# Interface mutations in a minibinder against a dUTPase-like protein

The target is a dUTPase-like domain-containing protein from *Terrapene carolina triunguis*.

Target sequence: LPCGPATSPRPKAAPLSMHDVPAATRGSAGIDLVNQENMDITLPGEVFLMPSQIQGPLPEGMVGLVLPRSSASKQGLFVVPGVVDSDYGGVIHDQLWSHLPKQLFQGDAWAQLILVKPESICINAIF

Starting minibinder: SARREFRHFLLILAAMMEIMPEEEALIEGLRFAEYTAEQTEEPLLKKAAEKMARKYEEVIEKGSPNAYEEIRETMKEVLKEFEASQ

Structure prediction before any mutation:
């Protein structure tokens, strides 16, 4: 695949529905959230929204957790953890920030989406 | 809403302890609690996040063999305090 501008415009790919995600990745295994844009973080500490390749809604009865991939923080990139409710129908975005200026590239992945049934987490024992 | 934001905060912390390796979950939990305390406009959540951050710091510093139990106990405390103020 070409990096940067190509000699002809590339058609914009539609986001994947959560129903299109392979069954092997819908359990506790994380689904990488792939950057859909190039982005320059120029203001350290500011949170930037990076669109991913995945669009809701989520499978019935599930919530999505947006968590950092291993080693993101070691590379100076931080993911604000988030919850995607099952009825959210938009493109899932990562919330990204850094202490230092950083270039982010389409095709990289810094966050992962983990689908859980809320009752399978010891959260109900707390509530 | 304040209740939704509070529930999401605790859900994220609990989920990280269930899903991530312990060392990562503690570090990320502390970072998230500190972030939440700095960013939230909800006073009760700010107080809860500060209390959670202090507990995370404590268990990390002492290398507690019961870190998760201590954190879950503090989660129950902040939940009780939230519910009592409703």
């Amino acid at each position: 695949l070409p990096c940067g501008p190509a000699t002809s415009p590339r058609p914009k790919a539609a986001p994947l529905s959560m129903h299109d995600v392979p069954a092997a990745t819908r359990g506790s295994a994380g689904i990488d959230l792939v950057n859909q844009e190039n982005m320059d973080i120029t203001l350290p500490g500011e949170v930037f929204l990076m669109p991913s390749q995945i669009q809701g809604p989520l499978p019935e009865g599930m919530v999505g957790l947006v968590l950092p991939r291993s080693s993101a923080s070691k590379q100076g990139l931080f993911v604000v953890p988030g919850v995607v409710d099952s009825d959210y129908g938009g493109v899932i975005h990562d919330q990204l920030w850094s202490h230092l200026p950083k270039q982010l590239f389409q095709g990289d992945a810094w966050a992962q989406l983990i689908l859980v049934k809320p009752e399978s987490i010891c959260i109900n024992a707390i509530f | 809403s304040a209740r939704r934001e509070f529930r999401h905060f605790l859900l994220i912390l609990a989920a990280m302890m269930e899903i991530m390796p312990e060392e990562e979950a503690l570090i990320e939990g502390l970072r998230f609690a500190e972030y939440t305390a700095e960013q939230t406009e909800e006073p009760l959540l700010k107080k809860a996040a500060e209390k959670m951050a202090r507990k995370y710091e404590e268990v990390i510093e002492k290398g507690s063999p019961n870190a998760y139990e201590e954190i879950r106990e503090t989660m129950k405390e902040v939940l009780k305090e939230f519910e009592a103020s409703q």

All structures and effects on binding described here are computed predictions, not measurements.

## Trial 1: Met16 to Tyr

Mutating Met16 to Tyr in the binder's first helix is predicted to be deleterious. Methionine lies against target Leu67, and tyrosine keeps that contact while also reaching target Pro81. The added contact does not explain the outcome, although a rigid, hydroxyl-bearing ring may suit this nonpolar site less well than a flexible chain. The starting design remains the current lead.

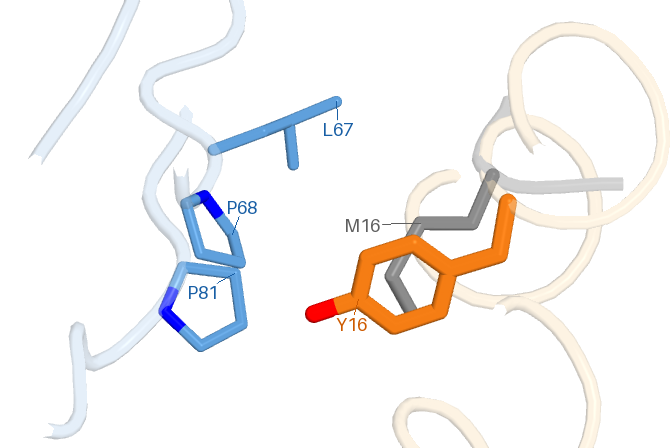
Met16 to Tyr beside target Leu67, Pro68 and Pro81, with the old side chain gray, the new one orange and target residues blue. Dashes in these pictures mark polar contacts in a single prediction; only those that persist from model to model count as bonds in the text.

## Trial 2: Ile12 to Leu, Phe32 to Met

Together, Ile12 to Leu in helix 1 and Phe32 to Met in helix 2 are predicted to be neutral. Leucine covers target Pro81, Gly82 and Val83 as isoleucine does, and adds target Leu65. Methionine takes over from phenylalanine against target Pro81. Both mutations preserve hydrophobic character, which probably explains the tolerance. Neither is kept.

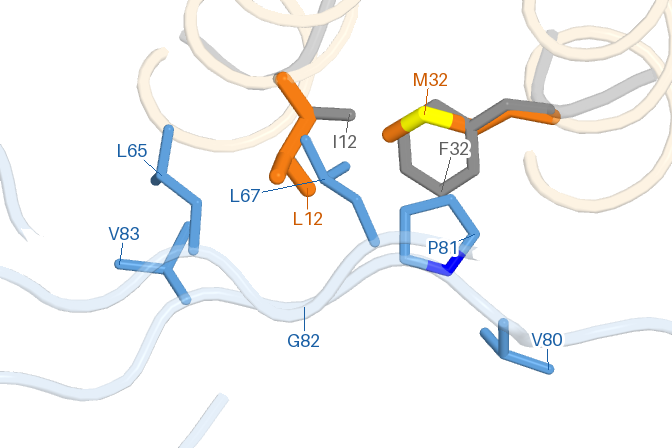
Ile12 to Leu and Phe32 to Met, with target Leu65, Leu67 and Val80 through Val83.

## Trial 3: Leu11 to Val

The prediction for Leu11 to Val, in helix 1, is also neutral. Leucine spans target Val83 and Ile123, whereas the shorter valine reaches only Ile123. The position seems able to spare some nonpolar bulk, but the current lead retains leucine.

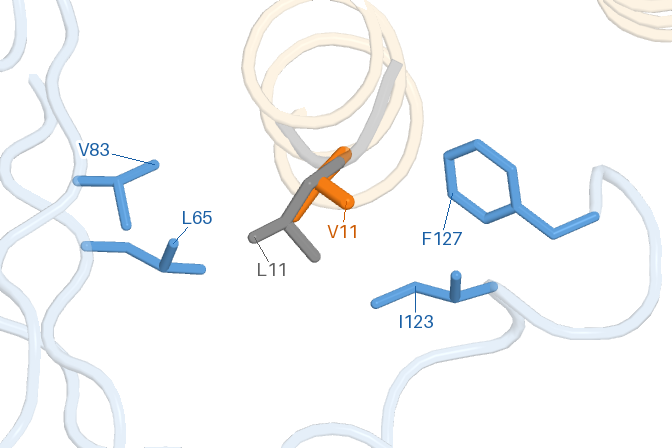
Leu11 to Val among target Leu65, Val83, Ile123 and Phe127.

## Trial 4: His8 to Asp, Lys76 to Pro

Combining His8 to Asp in helix 1 with Lys76 to Pro in helix 4 is predicted to be beneficial. Aspartate rests on target Val83 just as histidine does. Lysine only grazes target Ala125, while proline settles against target Ile126, and binder Leu10 gains a contact with target Ile123. Better packing around the target's hydrophobic C-terminal tail may be responsible, though neither mutation can be credited alone. Both enter the current lead.

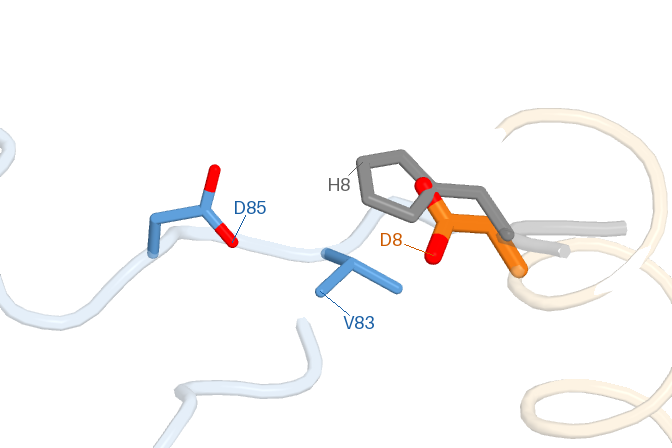
His8 to Asp near target Val83 and Asp85.

## Trial 5: Glu18 to Ala, Arg31 to His, Phe32 to Leu

Glu18 to Ala in helix 1, with Arg31 to His and Phe32 to Leu in helix 2, is predicted to be strongly deleterious. Alanine gives up glutamate's marginal contact with target Ile121 and Cys122. Arginine lies against the target's aromatic Phe78 and Trp97, but histidine merely brushes target Ser73 and Phe78. Leucine still meets target Pro81, although binder Met16 no longer does. Lost aromatic packing is a plausible contributor, but the effects cannot be separated. All three mutations are discarded.

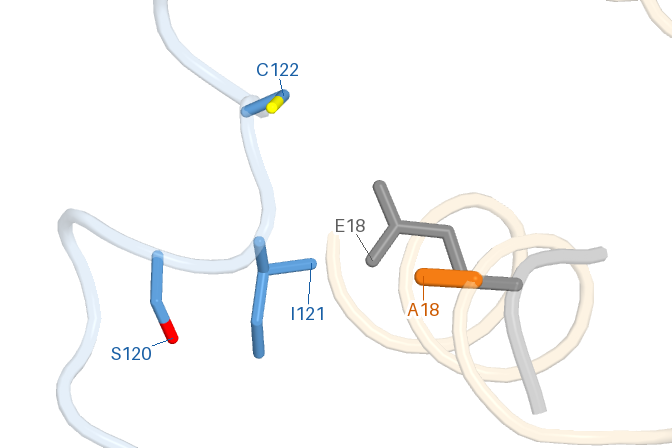
Glu18 to Ala beside target Ser120, Ile121 and Cys122.

## Trial 6: Arg31 to Glu

On its own, Arg31 to Glu is predicted to be deleterious. The shorter, acidic side chain loses target Trp97 and scarcely reaches target Phe78, while binder Leu11 comes away from target Leu65. Arginine's long aliphatic stem and flat cationic tip suit aromatic surfaces, which a carboxylate probably covers poorly. Arg31 stays.

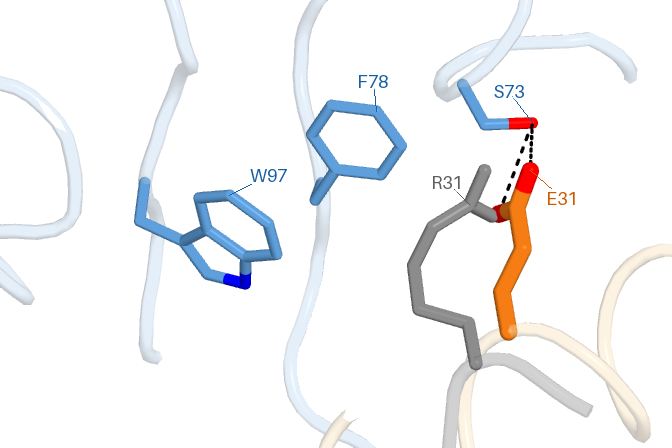
Arg31 to Glu with target Ser73, Phe78 and Trp97.

## Trial 7: Tyr35 to Ile

A deleterious effect is predicted for Tyr35 to Ile, one turn further along helix 2. Tyrosine contacts target Val80, and isoleucine contacts target Trp97 instead. This exchange of nonpolar partners does not clearly explain the result, though a side chain branched close to the backbone may fit awkwardly. The current lead is unchanged.

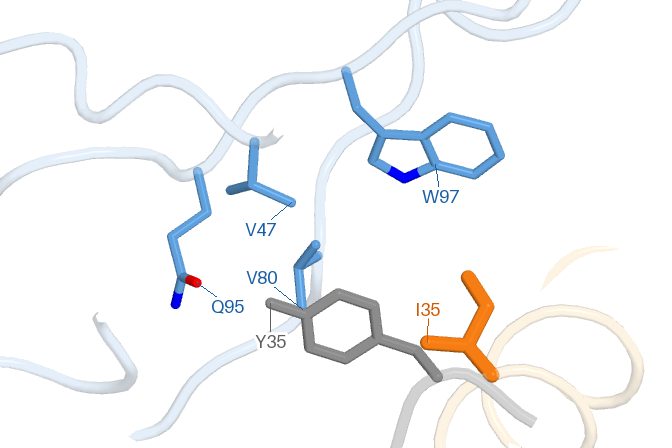
Tyr35 to Ile among target Val47, Val80, Gln95 and Trp97.

## Trial 8: Asp8 to His, Ile19 to Val, Leu79 to Ala

Asp8 to His and Ile19 to Val in helix 1, combined with Leu79 to Ala in helix 4, are predicted to be neutral. Histidine keeps the contact with target Val83, and valine keeps that with target Ile114. Leu79 has no stable partner in the current lead, and alanine only skims target Ala125. With the interface largely preserved, the acid at position 8 appears dispensable. None of these mutations is adopted.

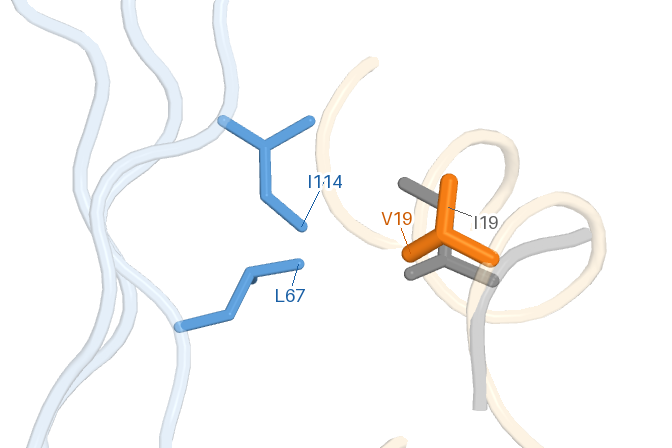
Ile19 to Val near target Leu67 and Ile114.

## Trial 9: Met20 to Phe

Mutating Met20 to Phe, in the loop after helix 1, is predicted to be beneficial. Methionine makes only glancing contact with target Pro68, whereas phenylalanine packs against Leu67 on a target strand. The broad ring probably buries nonpolar surface that methionine leaves poorly covered. This single mutation accounts for the gain, and Phe20 joins the current lead.

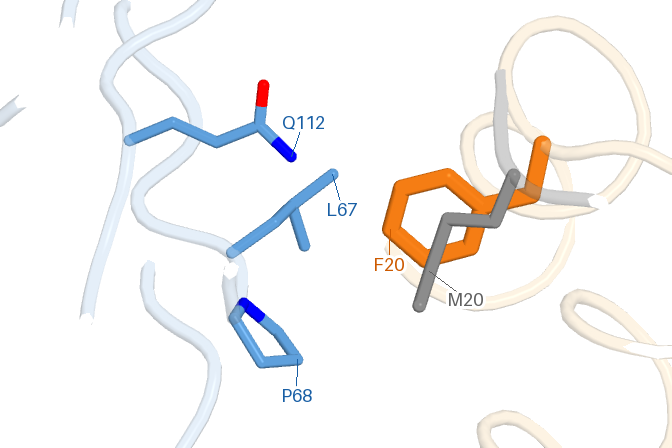
Met20 to Phe with target Leu67, Pro68 and Gln112.

## Trial 10: Arg4 to Leu

Near the start of helix 1, Arg4 to Leu is predicted to be deleterious. Arginine forms a salt bridge with Asp85 in a target loop, while leucine finds no lasting partner. Binder Arg7 loses its own salt bridge to that aspartate, and binder Leu11 gains contact with target Ile123. The added packing apparently cannot replace the charge pairing, and Arg4 is retained.

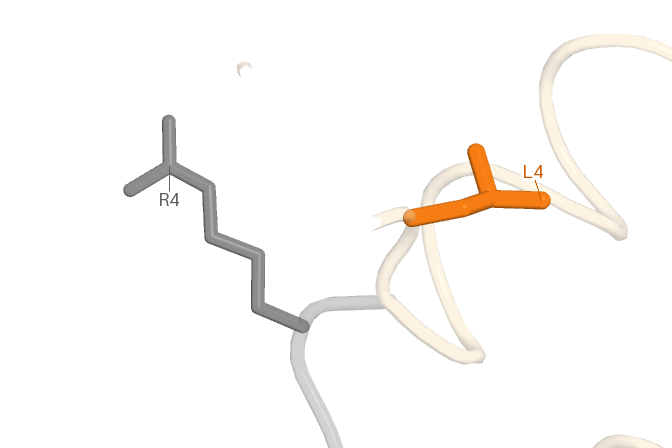
Arg4 to Leu, with the old binder superimposed on the new pose and no target residue close enough to be drawn.

## Trial 11: Glu28 to Met

Glu28 to Met, in helix 2, is likewise predicted to be deleterious. Both side chains lie against target Pro68. Elsewhere, binder Arg7, Ala14 and Leu79 gain contacts with target Phe127, Ile123 and Ile126, respectively. These changes leave the outcome unexplained, and show that more packing need not improve a design. The mutation is dropped.

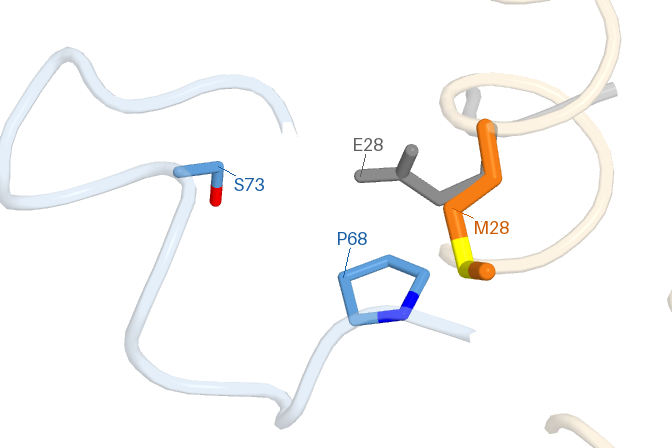
Glu28 to Met beside target Pro68 and Ser73.

## Trial 12: Glu18 to Arg, Phe20 to Met, Glu24 to Asp

Glu18 to Arg, Phe20 to Met and Glu24 to Asp, spanning the turn from helix 1 into helix 2, are jointly predicted to be deleterious. Arginine loses glutamate's slight contact with target Ile121, and methionine trades packing on target Leu67 for a faint touch on Pro68. Where Glu24 only grazes target Ser70, aspartate packs against it, hydrogen-bonds to it and forms a salt bridge with target Lys74.

The binder also shifts. Its Glu23 pairs with target Lys74, and its Met16 and Ile19 reach target Pro68 and Leu67, respectively. However, binder Arg7 loses target Asp85 and binder Leu11 loses target Val83. The new polar contacts seem insufficient to offset the losses, consistent with the value of Phe20. The current lead stands.

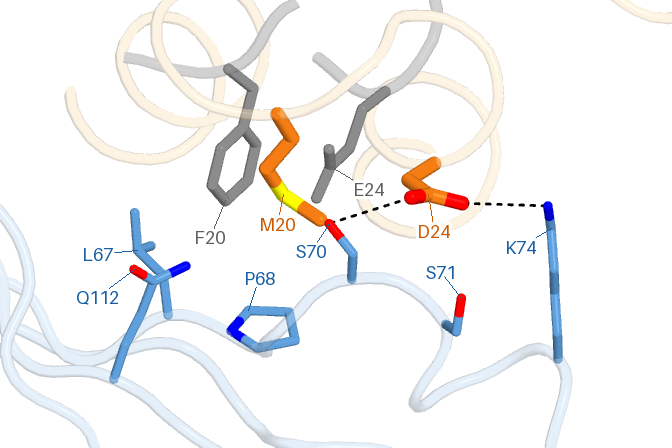
Glu24 to Asp and Phe20 to Met, with target Leu67, Pro68, Ser70, Ser71, Lys74 and Gln112.

## Trial 13: Asp8 to His, Pro76 to Ala

The pairing of Asp8 to His with Pro76 to Ala is predicted to be neutral. Position 8 again keeps target Val83. Proline, which here contacts target Phe127, gives way to an alanine with no consistent partner, and binder Arg7 loses its salt bridge to target Asp85. Neither residue introduced in trial 4 therefore looks essential in this background, although both remain in the current lead.

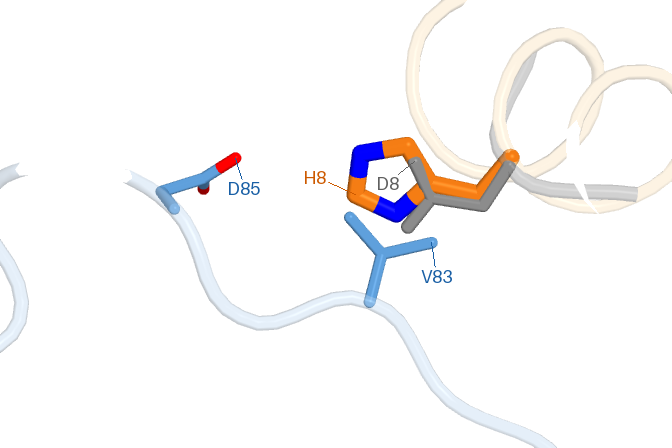
Asp8 to His near target Val83 and Asp85.

## Trial 14: Ile19 to Tyr, Tyr35 to Asn, Met75 to Tyr

Ile19 to Tyr, Tyr35 to Asn and Met75 to Tyr, in helices 1, 2 and 4, have a neutral predicted effect. Tyr19 keeps target Ile114 and extends to target Val116. Asn35 gives up packing on target Val80 and Trp97, retaining only a trace of the latter. Tyr75 loses methionine's contacts with target Ile126 and Phe127. The gain may balance the losses, or all may matter little. The set is not carried forward.

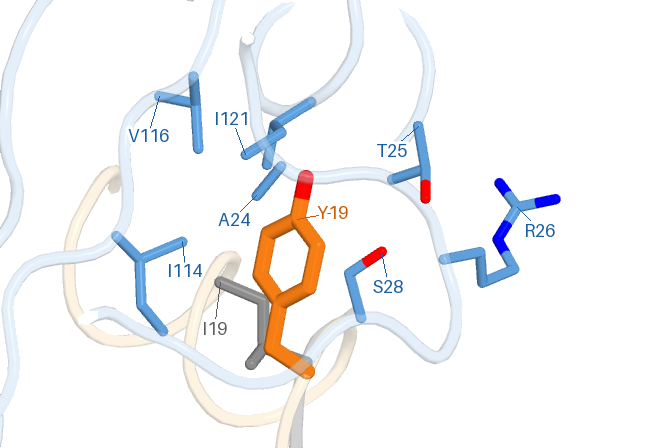
Ile19 to Tyr, with target residues including Arg26, Ile114, Val116 and Ile121.

## Trial 15: Tyr35 to Lys, Leu44 to Ala, Leu79 to Ala

Tyr35 to Lys, Leu44 to Ala and Leu79 to Ala, in helices 2, 3 and 4, are together predicted to be beneficial. Lysine relinquishes target Val80 but keeps Trp97 and hydrogen-bonds to the backbone of target Gly45, a role suited to a long chain ending in an amine. Position 44 has no persistent target contact before or after. Position 79 exchanges packing on target Phe127 for light contact with Ala125.

Elsewhere, binder Phe6 gains target Phe127, binder Leu11 gains target Ile123, and binder Glu18 hydrogen-bonds to the backbone of target Cys122. Binder Arg7 loses its salt bridge to target Asp85. The backbone hydrogen bonds may contribute, but no mutation is isolated as the cause. All three pass into the current lead.

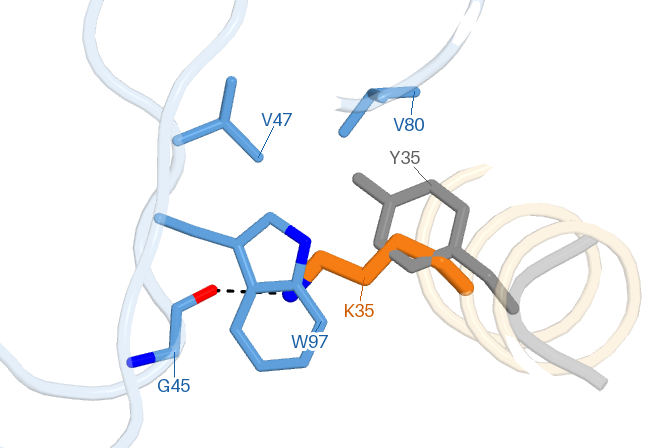
Tyr35 to Lys among target Gly45, Val47, Val80 and Trp97.

## Trial 16: Glu83 to Ile

Late in the binder's fourth helix, Glu83 to Ile is predicted to be neutral. Neither side chain engages the target consistently, so the added hydrophobicity presumably has nothing to act on. Glutamate stays.

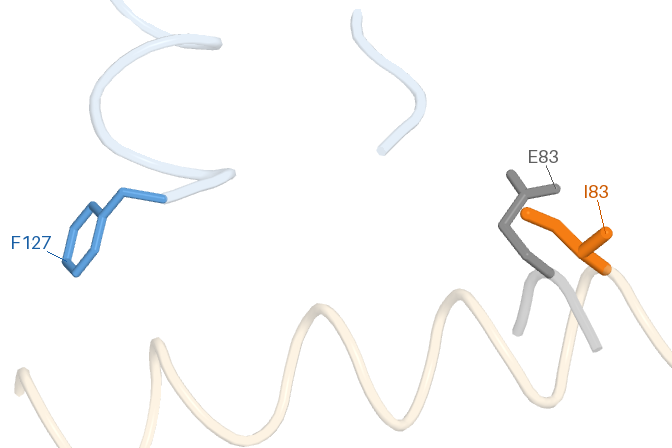
Glu83 to Ile, shown with target Phe127.

## Trial 17: Arg31 to Leu, Glu83 to Gln

A neutral outcome is predicted for Arg31 to Leu with Glu83 to Gln. Leucine loses target Trp97 but still packs against Phe78, and binder Glu28 gains a hydrogen bond to target Ser73. Binder position 83 remains out of steady contact. Given that histidine and glutamate at position 31 scarcely reach target Phe78, covering that ring may matter more than carrying a positive charge. Neither mutation is retained.

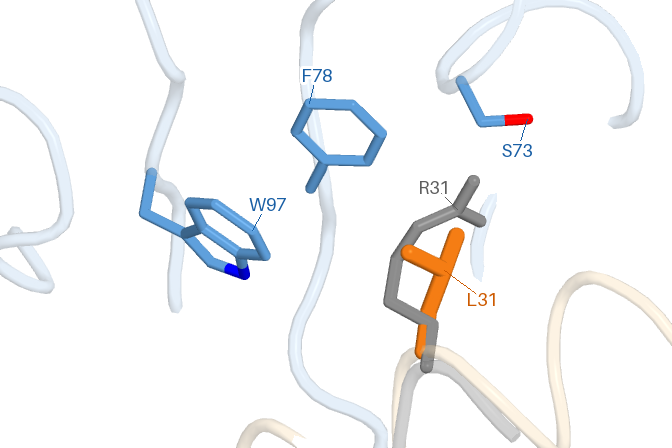
Arg31 to Leu with target Ser73, Phe78 and Trp97.

## Trial 18: Arg4 to Phe, Ile12 to Gln, Ala79 to Asp

Arg4 to Phe and Ile12 to Gln in helix 1, with Ala79 to Asp in helix 4, are predicted to be strongly deleterious. No reliable binding geometry emerges, so new contacts cannot be assigned. The mutations remove the arginine paired with target Asp85, make polar the residue covering target Pro81, Gly82 and Val83, and charge a position that skims target Ala125. Any of these could contribute, and all are rejected.

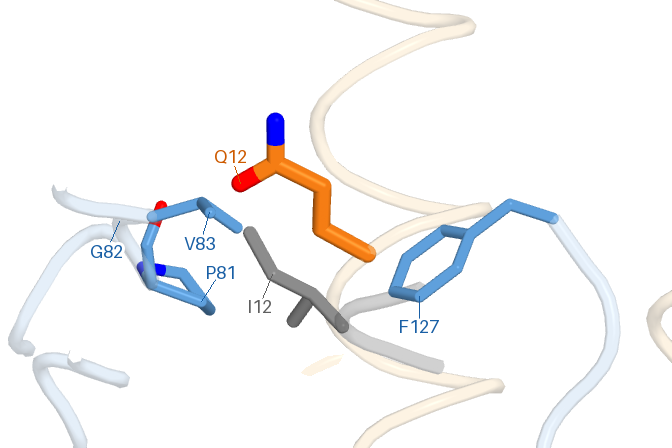
Ile12 to Gln, shown with target Pro81, Gly82, Val83 and Phe127.

## Trial 19: Pro76 to Asp

Pro76 to Asp, in helix 4, is predicted to be neutral. Proline now rests on target Ala125, while aspartate only brushes target Asn124 and Ala125, and binder Met16 loses target Pro81. Proline's changing partners across the models suggest a loose contact with the target's tail that costs little to weaken. The current lead keeps Pro76.

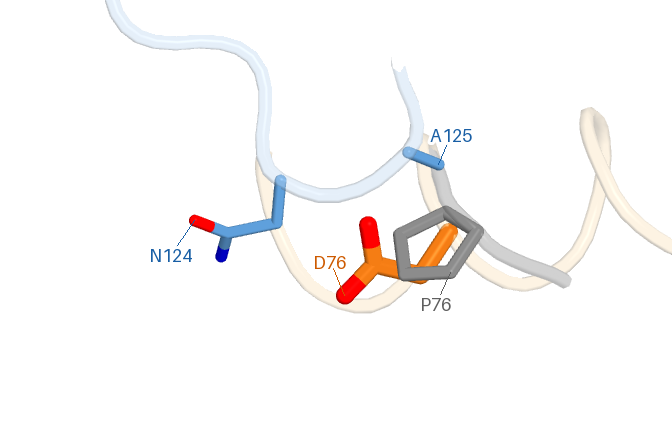
Pro76 to Asp beside target Asn124 and Ala125.

## The final design

The best design is that of trial 15, which carries His8 to Asp, Met20 to Phe, Tyr35 to Lys, Leu44 to Ala, Lys76 to Pro and Leu79 to Ala. It is predicted to be a large improvement on the starting design, with a confidently modelled interface.

Final sequence: SARREFRDFLLILAAMMEIFPEEEALIEGLRFAEKTAEQTEEPALKKAAEKMARKYEEVIEKGSPNAYEEIRETMPEVAKEFEASQ

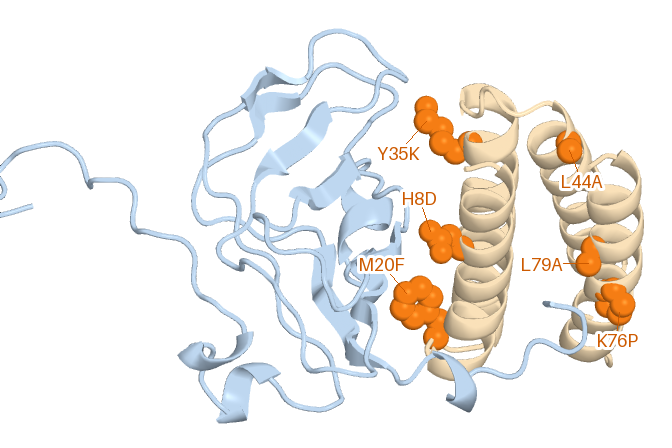
The final complex, with the target pale blue, the binder pale orange and side chains that differ from the start as orange spheres.

## What the target wants from a binder

The predictions favor a hydrophobic face on helix 1. Binder Leu11, Ile12, Ala15, Met16 and Ile19 cover a target surface formed by Leu67, Pro81 through Val83, Ile114, Ile121 and Ile123, with Phe32 joining from helix 2. Conservative nonpolar replacements appear tolerated at binder positions 11, 12, 19 and 32. Phenylalanine at position 20, against target Leu67 and Pro68, is the only individually isolated gain.

Around this core, the models favor arginine at binder position 4 to pair with target Asp85, and a residue at position 31 able to cover target Phe78, such as arginine or leucine. Lys35 and Glu18 supply hydrogen bonds to the target backbone, although their separate value is unresolved. Binder positions 8, 76 and 83 appear permissive.

The predictions argue against leucine at binder position 4, tyrosine at 16, methionine at 28, glutamate at 31 and isoleucine at 35. A polar residue at 12 also warrants caution, though it appears only alongside other mutations. Overall, the models favor well-fitted hydrophobic packing with the Arg4 salt bridge intact, and extra contacts alone are no assurance of a better design.